Designing a minibinder against translation initiation factor 6

The target is translation initiation factor 6 from Sulfurisphaera tokodaii.

Target sequence: MIIDKLTIFGTDNIGIYIFTNDKYTIVPKNLDVETIQKIQETFKTEIIQTTIAKSFLIGIFVAGNNNVILLPRNVDDEEVKKIKDIARDVRVEILDIRPTALGNIILTNSYGALIYPELSSIEFKKIKESLQIDNIEKGSIANIITVGSVGVITDKAGLVHIDTTEEELDKLSKLFRVKIDTGTVNFGSAFIHSGLIANRNGVLVGSATTGPEILRIQRAFSD

Starting binder sequence: MKLDISEKELLDKVLEGYEKAEKEGDKSFSGLKQYKGDPEVLKELVKVAKRSGINSVKDFFITI

Backbone model:
Amino acid sequence: MIIDKLTIFGTDNIGIYIFTNDKYTIVPKNLDVETIQKIQETFKTEIIQTTIAKSFLIGIFVAGNNNVILLPRNVDDEEVKKIKDIARDVRVEILDIRPTALGNIILTNSYGALIYPELSSIEFKKIKESLQIDNIEKGSIANIITVGSVGVITDKAGLVHIDTTEEELDKLSKLFRVKIDTGTVNFGSAFIHSGLIANRNGVLVGSATTGPEILRIQRAFSD
Amino acid sequence: MKLDISEKELLDKVLEGYEKAEKEGDKSFSGLKQYKGDPEVLKELVKVAKRSGINSVKDFFITI
């Protein structure tokens, strides 16, 4: 398990720029070679360089797991084509719902999903159909309804908002079928997704993340 | 056809909405805390919203 620090575009909020699963990592254009190499070495995935909705904010707009990459309705056709040309081993689907910041509203792995609760029944059904999983619920984490912003969950482990109660953790661990712990990133931020990116092979954290925070992250994602 | 507002006008309204919600304890804006200290992210999100035809704070928070 690799755990390393990263800065992207001069900021420690690395997770707003990157989506990864165990097979593919989507990153913005104009990253230097050193940064791309660190990402590839950490996650051991194929790298897809693109924009989403003409934006570099990949991690905000993309959600998914090891089975599907979900793109927002405002994605460009050329962006979809670039992703599909490389990501041949996962489904790539455009999600036709009003919210477009899918990474903030969908928290998912292969076994379960927690969804932003203020969606219509039709929108929730569209997400369920795209994910093709039965363990899917609406909810919040530590009273934050943008559930994707406050957690990172893989098929092996997860880390969520520091104020998540033990009762909530037990429910989340059952929903996602992995052990889930609490923590912070970037010197005290509870918005895990913005400061942390993980798959089964490794973790990248924002460079402001402290030694004690990294120790907790290592405990969460390592056996 | 709706009258468009500028990116600057939408950004200003989003920031005002966030400040008001924080003072009043309105949790609907709590997700914006993730961007604290990074105003360039909000500017980029406003640009995306404008490209998608968004002209109000209400539609911004539904869409983004």
């Amino acid at each position: 398990m690799i755990i390393d620090k990263l800065t992207i575009f001069g900021t420690d909020n690395i997770g707003i720029y990157i989506f990864t699963n165990d097979k593919y990592t989507i990153v913005p254009k104009n990253l230097d070679v050193e940064t791309i190499q660190k990402i590839q070495e950490t996650f051991k995935t194929e790298i897809i360089q693109t924009t989403i909705a003409k934006s570099f904010l990949i991690g905000i707009f993309v959600a998914g797991n090891n089975n599907v990459i979900l793109l927002p309705r405002n994605v460009d056709d050329e962006e979809v084509k670039k992703i599909k040309d490389i990501a041949r081993d996962v489904r790539v689907e455009i999600l036709d719902i009003r919210p477009t910041a899918l990474g903030n509203i969908i928290l998912t792995n292969s076994y379960g999903a927690l969804i932003y609760p203020e969606l219509s029944s039709i929108e929730f059904k569209k997400i369920k159909e795209s994910l093709q999983i039965d363990n899917i619920e609406k909810g919040s984490i530590a009273n934050i309804i943008t559930v994707g912003s406050v957690g990172v969950i893989t098929d092996k482990a997860g880390l969520v908002h520091i104020d998540t109660t033990e009762e909530e953790l037990d429910k989340l661990s059952k929903l996602f079928r992995v052990k889930i712990d609490t923590g912070t990133v970037n010197f005290g931020s509870a918005f895990i997704h913005s400061g942390l990116i993980a798959n089964r092979n490794g973790v990248l954290v924002g460079s402001a993340t402290t030694g004690p925070e990294i120790l907790r992250i290592q405990r969460a994602f390592s056996d | 056809m709706k009258l468009d507002i500028s990116e600057k006008e939408l950004l200003d309204k989003v920031l005002e909405g966030y400040e008001k919600a924080e003072k009043e304890g309105d949790k609907s804006f709590s997700g914006l805390k993730q961007y604290k200290g990074d105003p360039e992210v909000l500017k980029e999100l406003v640009k995306v919203a404008k490209r998608s035809g968004i002209n109000s704070v209400k539609d911004f928070f539904i869409t983004i």

All structures and effects on binding described here are computed predictions rather than measurements.

1. In the starting binder, Y35 rests against target I60 and hydrogen-bonds to N104, D38 grazes target T11, N13 and Y17, and R51 bonds to the backbone of target A53 while lying along K54. Is Y35V/D38S/R51D a gain-of-affinity set of substitutions? Prediction: No, it reduces modelled affinity. V35 and S38 only brush the target, and D51 loses steady contact. The shorter side chains probably cannot reach the old partners, and new contacts from binder S28, S30 and G31 do not compensate.

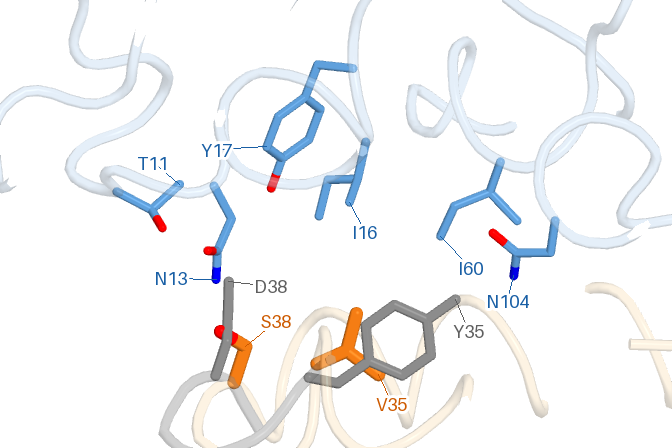
Y35V and D38S near target T11, N13, I60 and N104, with old side chains in gray, new ones in orange and target residues in blue. The close-ups each come from a single predicted structure, whose polar contacts are dashed; only those that persist from model to model count as bonds in the text.

2. The starting design remains the current lead. Its L45, in helix 3, sits against target L57, I60 and F61; G31 skims target T146 and F191, and D59 has no steady partner. Does G31V/L45N/D59Q reduce binding to the target? Prediction: Yes, it is expected to. V31 meets target T146, but N45 hardly engages and Y35 loses its bond to target N104. A polar amide facing a hydrophobic patch is the likeliest cost.

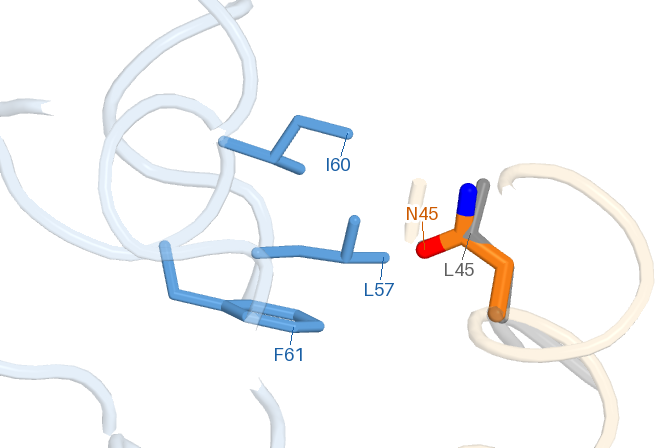
L45N beside target L57, I60 and F61.

3. Next to binder L45, E44 hydrogen-bonds to target S55 and leans on L57, while I62 in helix 4 touches target R98. How does E44W/L45D/I62W alter the way the binder recognises the target? Prediction: Modelled recognition worsens greatly. The binder can no longer be placed reliably, so its new contacts are unknown. Burying a charge against hydrophobic residues is costly, and the bulky tryptophans may add to the trouble.

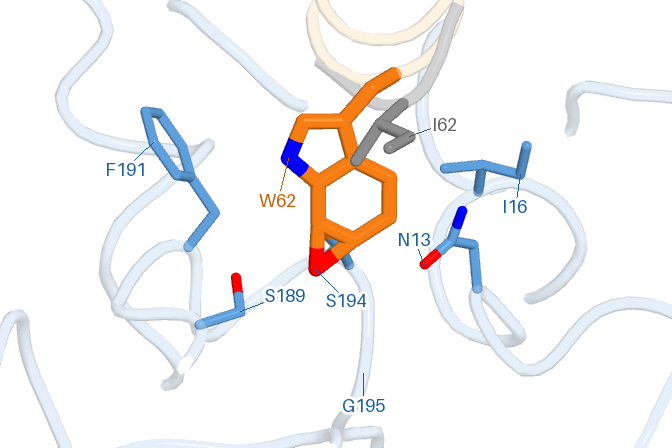
I62W, with the old binder laid onto the new pose, near target N13, I16, F191 and S194.

4. Binder S30, in helix 2, lightly touches target I144 and F191, while Y35 and R51 bond to target N104 and A53 respectively. With S30T/Y35T/R51Q, is binding tightened or loosened? Prediction: Seemingly neither, and the current lead stays. T35 and Q51 keep only faint contact, but T30 packs against target I144 and bonds to T146. Binder G31 and Q34 also gain hydrogen bonds, so gains along helix 2 may offset the losses.

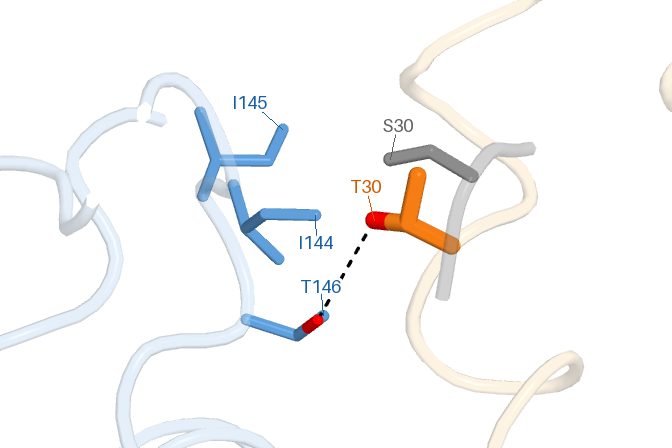
S30T beside target I144, I145 and T146.

5. Binder K27 grazes target N143, V48 rests on target F61, and the backbone of T63 pairs with target T100. Is binding enhanced by the K27D/V48I/T63Y variant? Prediction: No, computed binding is essentially unaltered, and the variant is set aside. D27 has no steady partner, I48 touches target S55 and F61, and Y63 lies against target R73 and R98. The bonds to target T100 survive, presumably because they use the binder's main chain.

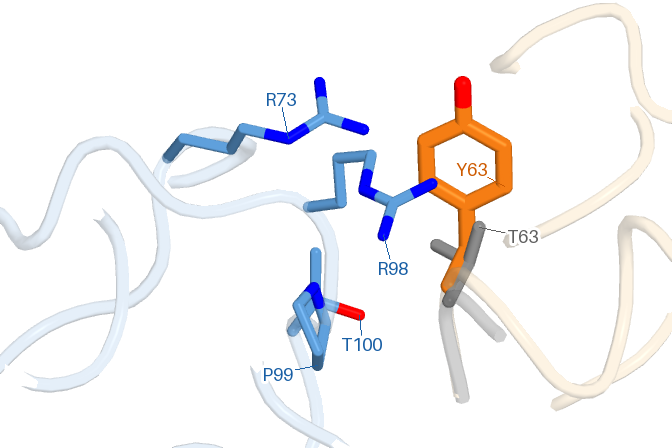
T63Y with target R73, R98, P99 and T100.

6. Binder S30 still skims target I144 and F191, with V48 on target F61 and T63 bonded to target T100. Would one anticipate the S30Y/V48M/T63L variant to bind less well than the current lead? Prediction: Yes, much weaker binding is anticipated. Yet Y30 remains in light contact, M48 still meets target F61, and L63 adds a backbone bond to target A101. Although binder R51 slips off target K54, the contacts do not explain so large a drop.

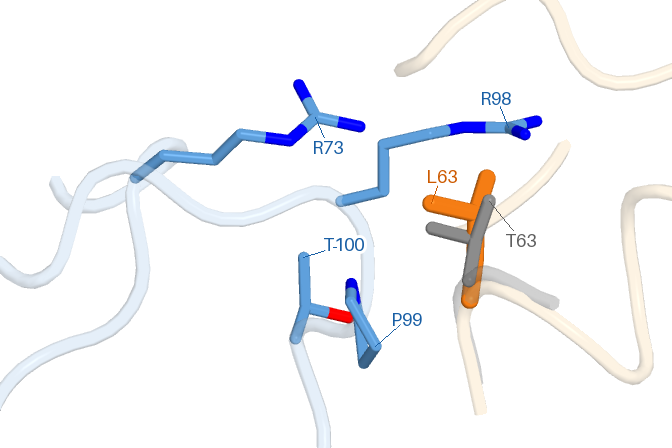
T63L with target R73, R98, P99 and T100.

7. Binder V41 nestles against target I16 and L57, while Y35 touches target I60 and N104 and R51 reaches target A53 and K54. Is Y35L/V41M/R51I a gain-of-affinity combination? Prediction: No, predicted affinity falls sharply. No dependable binding arrangement emerges. Leucine and isoleucine cannot supply the old side-chain hydrogen bonds, and methionine may crowd the space that valine fills, but these effects cannot be separated.

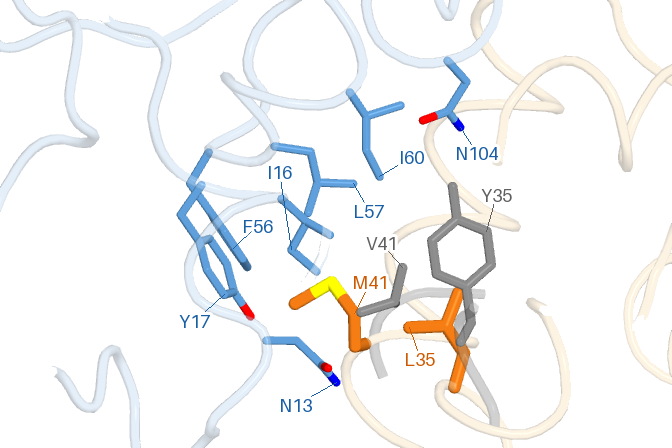
V41M and Y35L among target I16, L57, I60 and N104.

8. Binder K33 and Q34, in helix 2, both lie against target F191, and R51 bonds to the backbone of target A53. Does K33V/Q34V/R51Q reduce binding? Prediction: No, modelled binding holds, though the current lead is not displaced. V33 stays on target F191, V34 shifts to target S194, and Q51 rests on target K54. Binder S30 and G31 gain contacts too. The aromatic ring seems to need a carbon surface from position 33 rather than a positive charge.

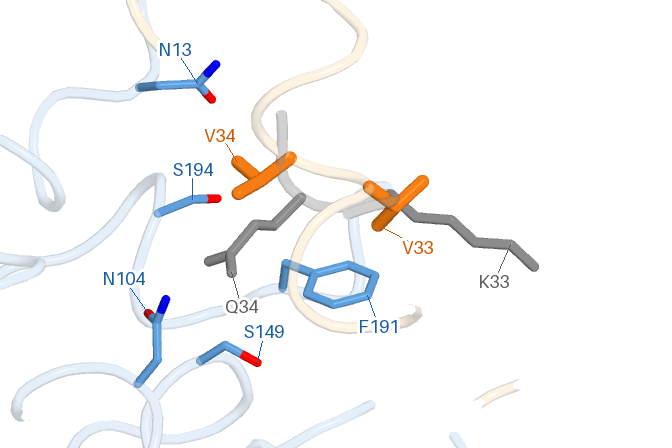
Q34V and K33V near target S149, F191 and S194.

9. Binder D38 sits in a loop, just touching target T11, N13 and Y17; E44 bonds to target S55, and V48 meets target F61. How does D38Y/E44F/V48Y alter recognition of the target? Prediction: Recognition is expected to be far poorer. The binder's position becomes too uncertain to read new contacts. Aromatic rings can suit hydrophobic surfaces, but together these may be too bulky for the face around helix 3.

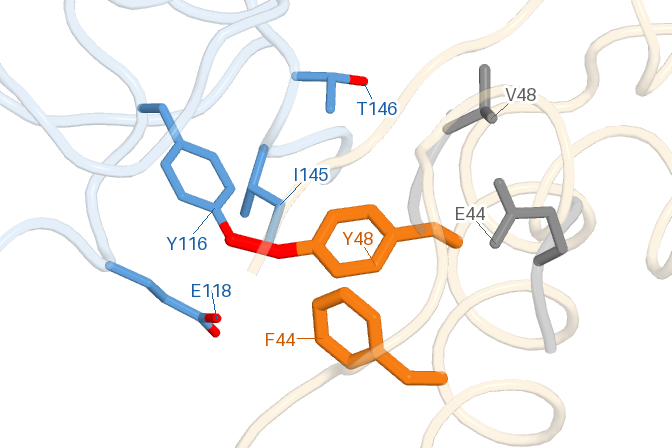
V48Y and E44F, with the old binder laid onto the new pose, near target Y116, E118, I145 and T146.

10. Binder K33 contacts target F191, Y35 spans target I60 and N104, and V48 touches target F61. With K33L/Y35N/V48L, is binding tightened or loosened? Prediction: Greatly loosened, by the look of the model. It offers no trustworthy placement of the binder. Losing the tyrosine ring without the compensation seen in step 4 may contribute, as may exchanging a compact, beta-branched valine for leucine.

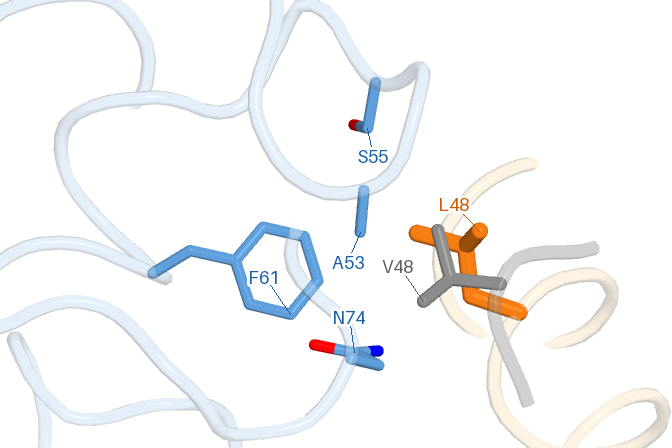
V48L near target A53, S55, F61 and N74.

11. Binder Q34 leans on target F191, while E44 and R51 hydrogen-bond to the target loop carrying S55 and A53. Is binding enhanced by the Q34I/E44L/R51T variant? Prediction: No, computed binding is diminished. I34 keeps target F191 and L44 keeps target L57, but the bond to target S55 disappears and T51 finds no lasting partner. Releasing that loop at both positions plausibly outweighs new contacts from binder S30, G31 and D38.

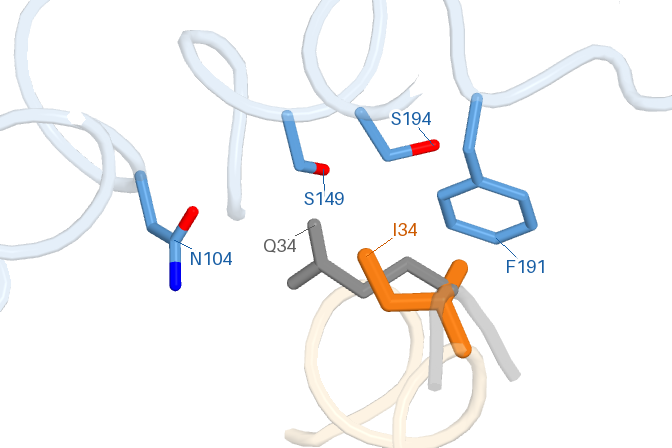
Q34I with target N104, S149, F191 and S194.

12. Binder Y35, E44 and T63 hydrogen-bond to target N104, S55 and T100 respectively. Would one anticipate Y35W/E44Q/T63N to bind less well than the current lead? Prediction: Yes, weaker binding is anticipated. W35 covers target I16, I60 and N104 without the hydrogen bond, Q44 bonds to the backbone of target F56, and N63 adds a bond to target R73. Binder L45 gives up target F61, which binder I64 now touches, suggesting that the central packing is disturbed.

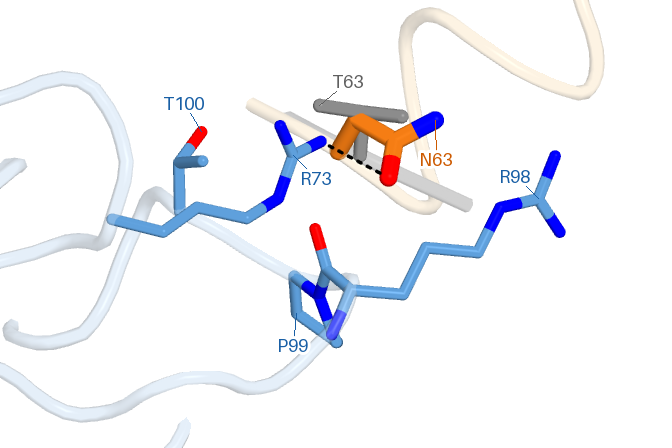
T63N with target R73, R98, P99 and T100.

13. Binder Q34 touches target F191, E44 engages target S55 and L57, and the terminal I64 brushes target F61, T100 and A101. Is Q34V/E44M/I64M a gain-of-affinity combination? Prediction: No, predicted affinity is about the same, so the starting design is still the current lead. V34 meets target F191 and S194, M44 keeps target L57, and M64 settles on target F61. Added packing may balance the lost bond to target S55 and the packing lost by binder K33 and R51.

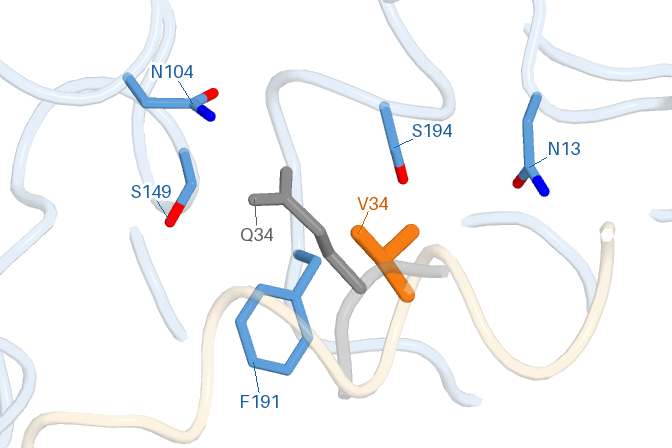
Q34V near target N104, S149, F191 and S194.

14. Binder S30 only grazes target I144 and F191, K33 rests on target F191, and K50 in helix 3 has no steady target contact. Does S30Q/K33D/K50L reduce binding? Prediction: No, it increases modelled binding, and this variant becomes the current lead. Q30 packs against target I144 and hydrogen-bonds to the backbone of N143 and I145. D33 retains target F191, and L50 stays off the interface. Glutamine's reach and amide group offer the likeliest explanation, though it is not tested alone.

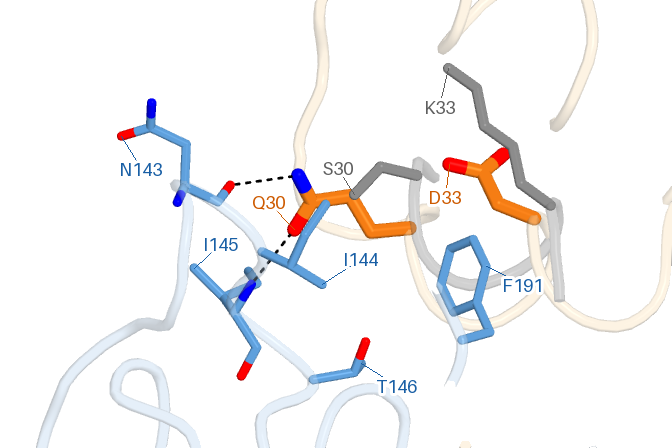
S30Q and K33D with target N143, I144, I145, T146 and F191.

15. In the new current lead, loop residue S28 skims target E118 and I145, while binder V57 and K58 in helix 4 make no lasting target contact. How does S28R/V57P/K58E alter recognition? Prediction: Computed recognition improves, and all three substitutions are carried forward. R28 only brushes target Y116, E118, I145 and T146, and binder P57 and E58 remain out of contact, but the G31 backbone gains a bond to target T146. Attraction to target E118 or a steadier helix 4 might help; the contacts leave the cause open.

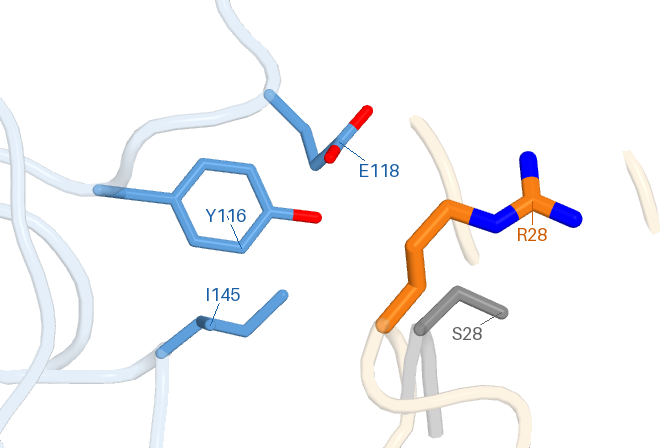
S28R near target Y116, E118 and I145.

16. Binder G31, in helix 2, now bonds through its backbone to target T146, while loop residues D4 and F29 have no steady target partners. With D4N/F29P/G31A, is binding tightened or loosened? Prediction: Tightened, by the look of the model, and the substitutions are kept. A31 preserves the bond and packs against target N104 and T146; binder Q34 and Y35 gain packing on target S194 and I16 respectively. Alanine may fill a small gap and stabilise the helix. Binder N4 and P29 stay off the target, though proline could stiffen the loop.

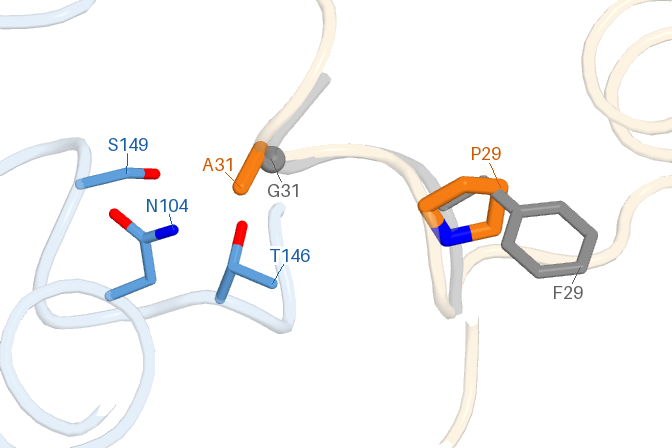
G31A and F29P near target N104, T146 and S149.

The best design overall comes from step 16 and carries D4N/S28R/F29P/S30Q/G31A/K33D/K50L/V57P/K58E. It is predicted to bind far better than the starting design, with a confidently modelled interface.

Final binder sequence: MKLNISEKELLDKVLEGYEKAEKEGDKRPQALDQYKGDPEVLKELVKVALRSGINSPEDFFITI

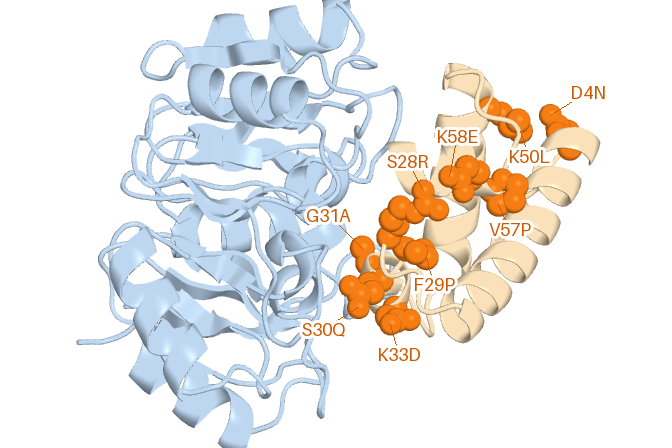
The whole final complex, with the target in pale blue, the binder in pale orange and the side chains that differ from the start as orange spheres.

The predictions favor a binder that covers the target's hydrophobic I16, L57, I60 and F61 with modest aliphatic side chains: V41, L45 and V48, with isoleucine apparently tolerated at 48. Around them, binder Y35 offers a ring for packing and a hydrogen bond to target N104, while E44 and R51 hold the target loop from A53 to S55. Threonine at 35, methionine at 44 and glutamine at 51 each appear in variants that break even, always alongside gains elsewhere. Binder I62 rests on target R98, and position 63 bonds to target T100 through its backbone with every side chain tried.

In helix 2, the predictions favor a long polar residue at 30 that reaches the backbone of target N143 and I145, a small alanine at 31 against target N104 and T146, and packing on target F191 from positions 33 and 34, where the chemistry seems more forgiving. They disfavor variants with a polar or charged residue at 45, methionine, leucine or tyrosine at 48, aromatic bulk at 44, or aspartate, isoleucine or threonine at 51. Because every substitution comes in a group, each of these preferences is an inference.